# Side-chain choices in a minibinder for bacterial adenylate cyclase

The target is a bacterial adenylate cyclase: MGVEIERKFLVDLKKIDLNSLKSTAIKQYYLLNEETRSIRLRISNKDAYLTIKTNKTPIKRNEYEYTIPIQEALTLAADFKDKDHIEKTRYFYDHKDHLWEIDVFHSKNSGLVVAEIELLSEDESFEKPEWIKEEVTNDTRYLNANLVKHPFSEW

The starting minibinder is: QSALLRFLAGFARGVPLAEARELHAEFVAEGRRNPAPSTREQKRQFEALAAVAGDFLLDVFRRWDEERERRRR

Backbone model:
């Protein structure tokens, strides 16, 4: 069992060149998507993960993650093909010993860009890159589990 | 075909609780046998997943059975 602590920010795309960064395509399907708990299948390039999260607060969640074979994940995803899912490209940005993940959303969430940083504790300090805009950590609309239910295109 | 994935496929198809319990039991039994090499951390993660899946997913199956019973009334 791990505890996930994340902070989320909007991104000033004028101040960063995403084309220079490593990236991966992500598709996420929700097997269970309840207010206090979720189970999701994530397919990322050649890898697949099954993730269970419990929502203690917007910033802090218990997370259990299990790597599964990609072909089995694709078979399981086919059972959910008619359900809404998240599609995004995740870019990786290393800044002052912290890894930032910049998610560019697609499909029903096109136009949304959110940067995330995972922390060891809620009060861990970090240096903000110049491309950071408003913090949205506590705005639950930006949770992927909520974006699948109420996409950005419908805000 | 891992027992976890068979359990989750049953979840995706909404199988009855009785079948879900059998699939979960096989998932737990497979994890305890640990037939392939793995790290201590991977073993801990698998055991935690098995316990959480039982607590959360079987509860969802139970709620689905209860809803089906309500609709039959």
């Amino acid at each position: 069992m791990g505890v996930e602590i994340e902070r989320k920010f909007l991104v000033d795309l004028k101040k960063i060149d995403l084309n220079s960064l490593k990236s991966t395509a992500i598709k996420q399907y929700y097997l269970l998507n309840e207010e206090t708990r979720s189970i999701r299948l994530r397919i990322s390039n050649k890898d697949a993960y099954l993730t269970i999260k419990t929502n203690k607060t917007p910033i802090k969640r218990n997370e259990y993650e299990y790597t599964i074979p990609i072909q089995e994940a694709l078979t399981l995803a086919a059972d959910f093909k008619d359900k809404d899912h998240i599609e995004k490209t995740r870019y990786f940005y290393d800044h002052k010993d912290h890894l930032w993940e910049i998610d560019v959303f697609h499909s029903k969430n096109s136009g949304l860009v959110v940067a995330e940083i995972e922390l060891l504790s809620e009060d861990e300090s970090f240096e903000k890159p110049e491309w950071i805009k408003e913090e949205v950590t506590n705005d639950t609309r930006y949770l992927n589990a909520n974006l699948v239910k109420h996409p950005f295109s419908e805000w | 075909q891992s027992a976890l994935l068979r359990f989750l496929a049953g979840f995706a198809r909404g199988v009855p609780l009785a079948e879900a319990r059998e699939l979960h039991a096989e998932f737990v039994a497979e994890g305890r046998r640990n037939p392939a090499p793995s790290t201590r951390e991977q073993k801990r993660q698998f055991e935690a997943l098995a316990a959480v899946a039982g607590d959360f997913l079987l509860d969802v199956f139970r709620r689905w059975d209860e809803e089906r019973e309500r609709r039959r009334r």

All structures and outcomes here are computed rather than measured, with each effect judged by comparing predicted interfaces.

## Helix 3 and the target's strands

What does L to S at position 49, in the binder's helix 3, do? The mutant ranks lower than the starting design, which remains the running best. L49 rests against the target's Y66, whereas the serine version cannot be placed reliably on the target. A small polar side chain probably offers too little to that aromatic ring.

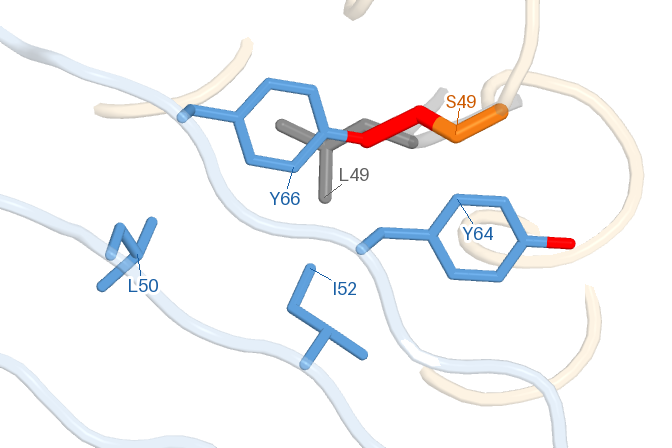
L to S at position 49, with the old side chain in gray, the new one in orange, and target residues L50, I52, Y64 and Y66 in blue. Each close-up shows one of several predicted models, with close polar atoms joined by dashes; only those that persist from model to model count as bonds in the text.

How about L to W at position 49? This is a predicted gain, and the mutant becomes the running best. Where leucine reached only Y66, tryptophan spreads across the target's L50, I52, Y64, E65 and Y66 and hydrogen bonds to the backbone of L50. Its broad ring system seems well matched to these strands. Elsewhere, binder L5 picks up target T75, while binder R13 loses its salt bridge to target D79.

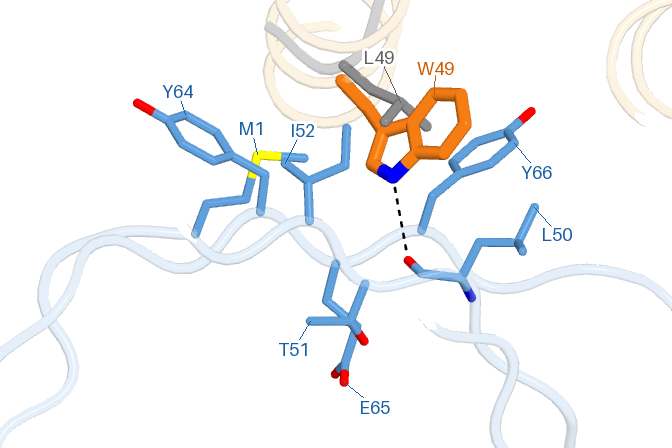
L to W at position 49, with target residues L50, I52, Y64, E65 and Y66.

What follows from A to H at position 53, a turn along helix 3? The mutant scores far below the running best. A53 only grazes the target's I52, and with histidine there is no trustworthy arrangement of the complex to inspect. A rigid, polar ring may be hard to accommodate beside that hydrophobic residue.

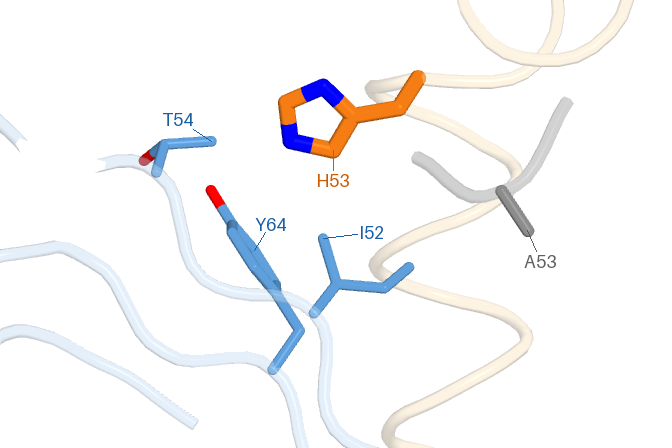
A to H at position 53, with the mutant laid onto the earlier design's pose beside target I52, T54 and Y64.

Does W to F at position 49 change the ranking? Hardly at all, and W49 stays. Phenylalanine keeps the target's L50, I52 and Y66 but gives up Y64, E65 and the backbone hydrogen bond. This suggests that a large aromatic face matters more here than the bond does.

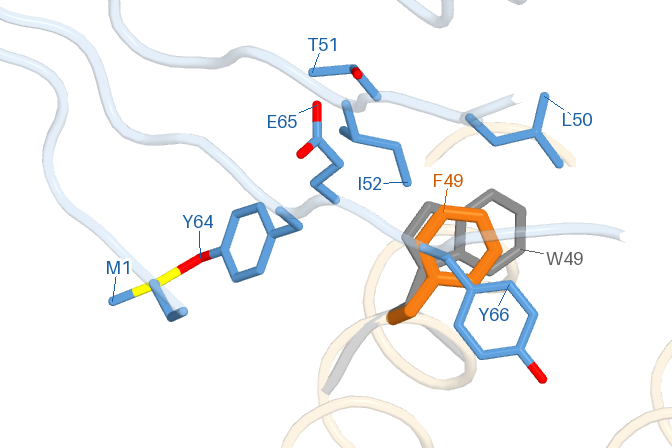
W to F at position 49, shown with the target's L50, I52, Y64 and Y66.

And F to T at position 46, earlier in helix 3? The result is a large predicted loss. F46 lies against the target's Y66, and the threonine mutant has no dependable placement. Threonine is probably too short and polar to replace the contact between two rings.

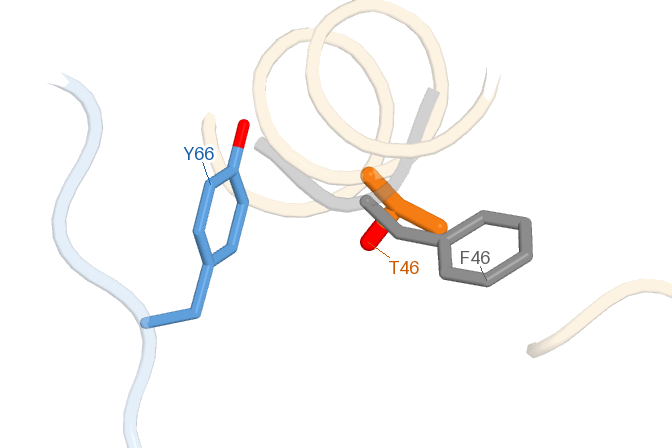
F to T at position 46, next to target Y66.

## Along helices 1 and 3

What happens with A to M at position 12, in helix 1? The mutant ranks about level with the running best, so alanine is retained. A12 already meets the target's F80, and methionine extends to D79 as well. There appears to be room for a longer side chain, but little reward for it.

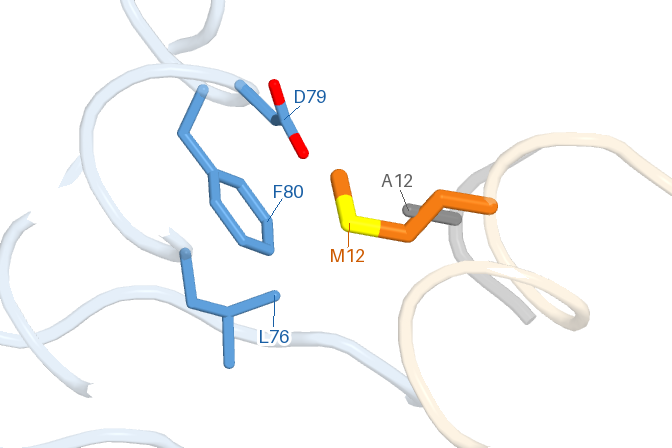
A to M at position 12, with target L76, D79 and F80.

How does F to H at position 11, next door, fare? It ranks far worse. F11 sits against the target's L31, while the histidine mutant's position on the target is uncertain. Both side chains are aromatic, so the likely difference is that phenylalanine is larger and more hydrophobic, a better partner for leucine.

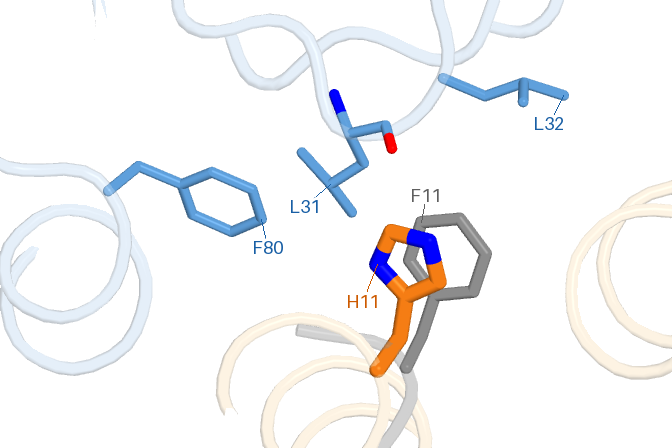
F to H at position 11, with target L31, L32 and F80.

What is the effect of L to M at position 57, in helix 3? The ranking is essentially unchanged, and L57 remains. Either side chain contacts the target's I39, as might be expected of hydrophobic residues of similar size. Binder F56 loses touch with target T54, at no evident cost.

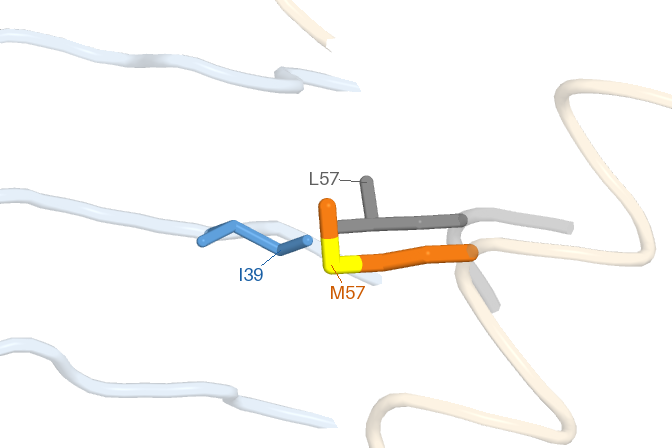
L to M at position 57, beside target I39.

Where does V to Y at position 52, also in helix 3, land? It scores below the running best. Valine touches the target's I52 and Y64, but tyrosine keeps only Y64. Binder W49 also loses target Y64 and binder L8 loses target L31, although binder F11 gains target I39. The bulky ring may be nudging the surrounding interface out of place.

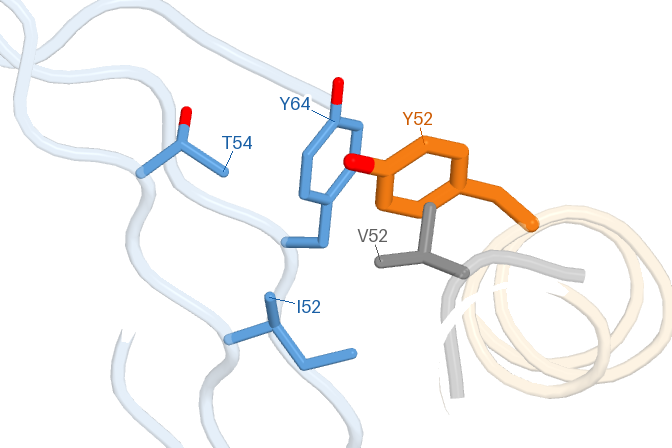
V to Y at position 52, with target I52, T54 and Y64.

What about L to H at position 5, in helix 1? The two designs rank about equally, and leucine is kept. Histidine preserves leucine's contacts with T75 and L76 on the target's helix and adds a hydrogen bond to D79. Having a polar partner within reach may be why histidine is tolerated here.

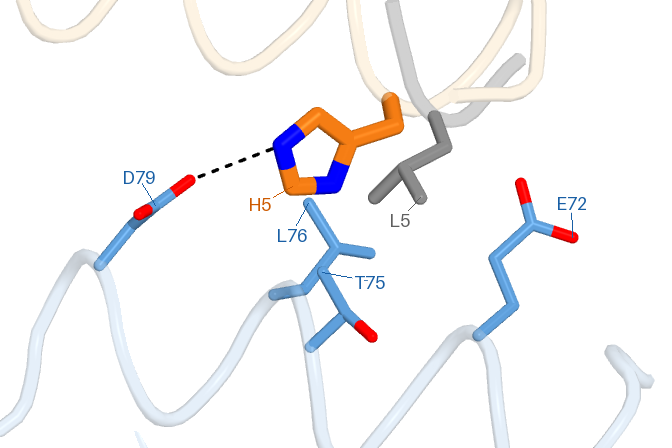
L to H at position 5, with target E72, T75, L76 and D79.

## The middle of helix 3

How does F to I at position 56 compare? It ranks higher, and I56 is carried forward in the new running best. F56 touched the target's R37, I39, I52 and T54, whereas isoleucine touches only R37, and binder F11 also loses target L31. The contacts do not explain this predicted gain, though a smaller side chain might let the helix settle more comfortably.

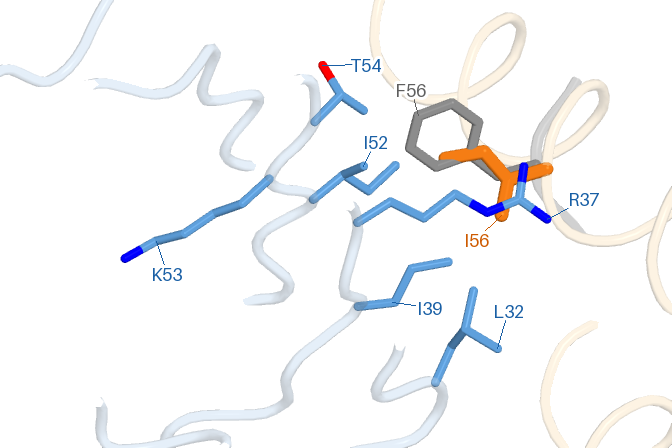
F to I at position 56, among target R37, I39, I52 and T54.

What comes of A to E at position 48? The mutant scores above the running best and replaces it. Alanine met only the target's Y64. Glutamate keeps that contact, lies against the target's M1 and hydrogen bonds to its backbone. The longer side chain plausibly helps by extending the interface to the start of the target chain.

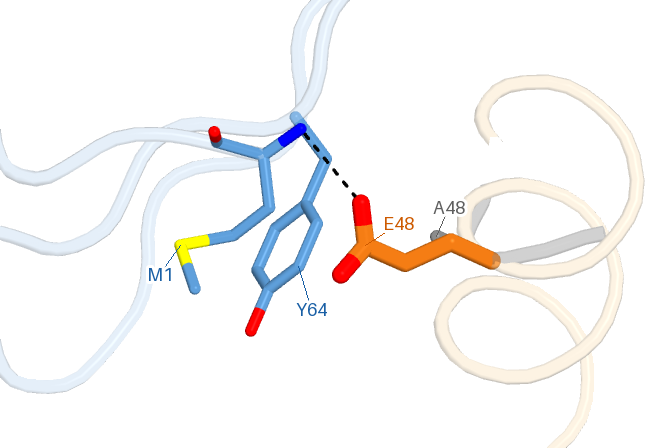
A to E at position 48, with target M1 and Y64.

What does A to Y at position 53 bring? A large predicted loss. Alanine's faint contact with the target's I52 gives way to a complex that cannot be modelled with confidence. As with histidine, a stiff ring with a polar group may not fit this space.

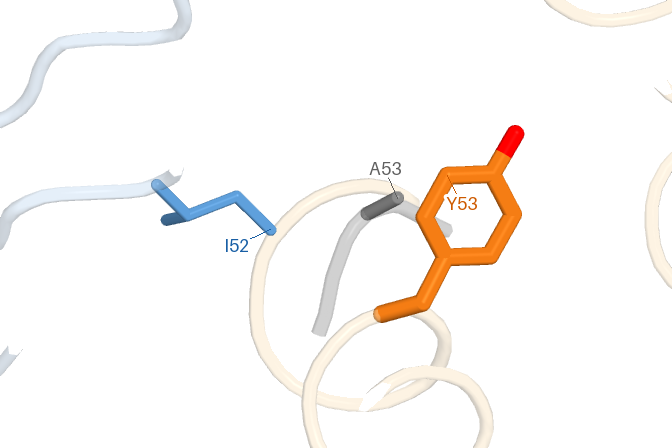
A to Y at position 53, near target I52.

## The binder's N-terminal end and helix 3

How does S to K at position 2, in the binder's opening loop, turn out? It ranks lower, so serine stays. S2 hydrogen bonds to the target's E72, which lysine scarcely reaches despite its opposite charge. Binder Q1 gains contacts with target P69 and E72, but these apparently do not compensate for a short, well-placed hydrogen bond.

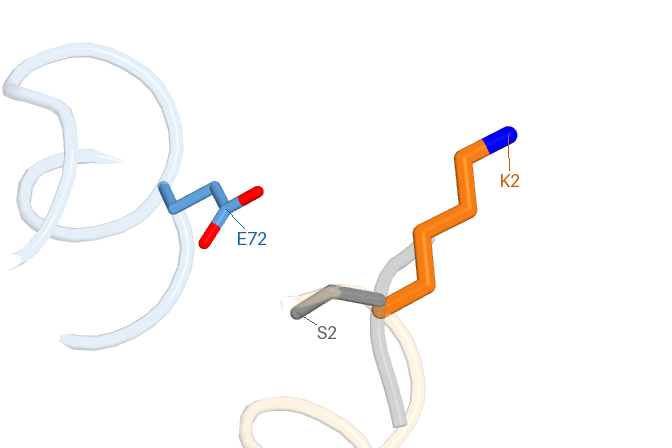
S to K at position 2, beside target E72.

And A to L at position 53, back in helix 3? This mutant ranks better and becomes the running best. Leucine turns alanine's glancing contact with the target's I52 into real packing and also reaches I39. Taken with the histidine and tyrosine results, this suggests a hydrophobic gap that an aliphatic side chain can fill but those polar rings cannot.

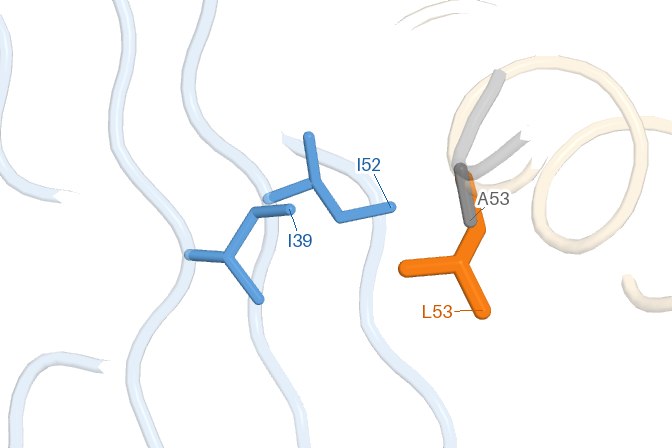
A to L at position 53, with target I39 and I52.

What does W to F at position 49 do alongside E48, L53 and I56? It scores about the same as the running best, which keeps its tryptophan. Phenylalanine now covers the same target residues, L50, I52, Y64, E65 and Y66, without the hydrogen bond. Binder S2 gains a backbone hydrogen bond to target E72 and binder F27 meets target Y66, while binder L53 and V60 lose target I39 and L32, respectively. Aromatic coverage again looks like the main requirement.

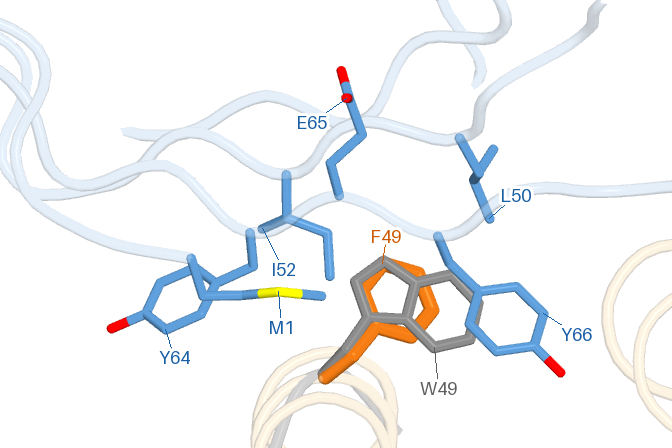
W to F at position 49, with target L50, I52, Y64, E65 and Y66.

Does A to Q at position 9, in helix 1, move the ranking? There is no appreciable change, and the substitution is not carried forward. Alanine barely brushes the target's D79, while glutamine hydrogen bonds to it. Binder R13 regains its salt bridge with D79, and binder S2 adds a backbone hydrogen bond to target E72. Such polar contacts may do little more than replace interactions with water.

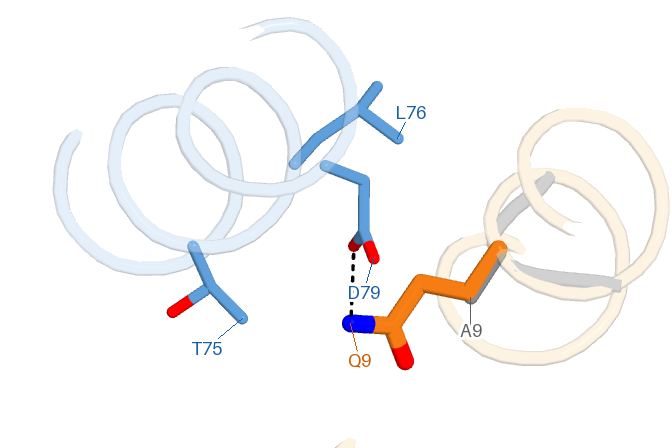
A to Q at position 9, with target T75, L76 and D79.

## The whole interface

The best design overall has this sequence: QSALLRFLAGFARGVPLAEARELHAEFVAEGRRNPAPSTREQKRQFEEWAAVLGDILLDVFRRWDEERERRRR

It combines A to E at position 48, L to W at position 49, A to L at position 53 and F to I at position 56, all in helix 3. It ranks far higher than the starting design, and its interface is predicted with confidence.

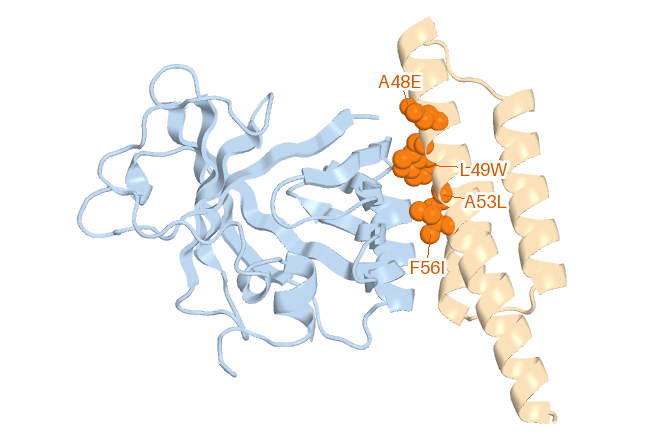
The final complex, with the target in pale blue, the binder in pale orange and the side chains that differ from the start as orange spheres.

The predictions favor a hydrophobic face on helix 3, fitted to the target's strands around I39, I52, Y64 and Y66. On the binder, that means a large aromatic at position 49, either W or F, and phenylalanine at 46. Compact valine is preferred to tyrosine at 52, and isoleucine to phenylalanine at 56. Leucine suits 53, and either leucine or methionine serves at 57.

Around that core, the predictions favor glutamate at 48, which still lies against the target's M1 and Y64 in the final model, although its hydrogen bond is no longer seen. They also favor a serine at 2 that bonds to target E72, and phenylalanine at 11, which is back in contact with target L31. Binder positions 5, 9 and 12 tolerate the substitutions tried. Binder D59 and R63 form salt bridges with target R37 and E34, respectively, but no mutant tests their worth.

The substitutions to avoid, by these predictions, are small polar residues at 46 or 49, histidine at 11 or 53, tyrosine at 52 or 53, and lysine at 2. Extra hydrogen bonds to the target's D79 bring no predicted gain, so the priority is hydrophobic side chains of the right size and shape against its strands.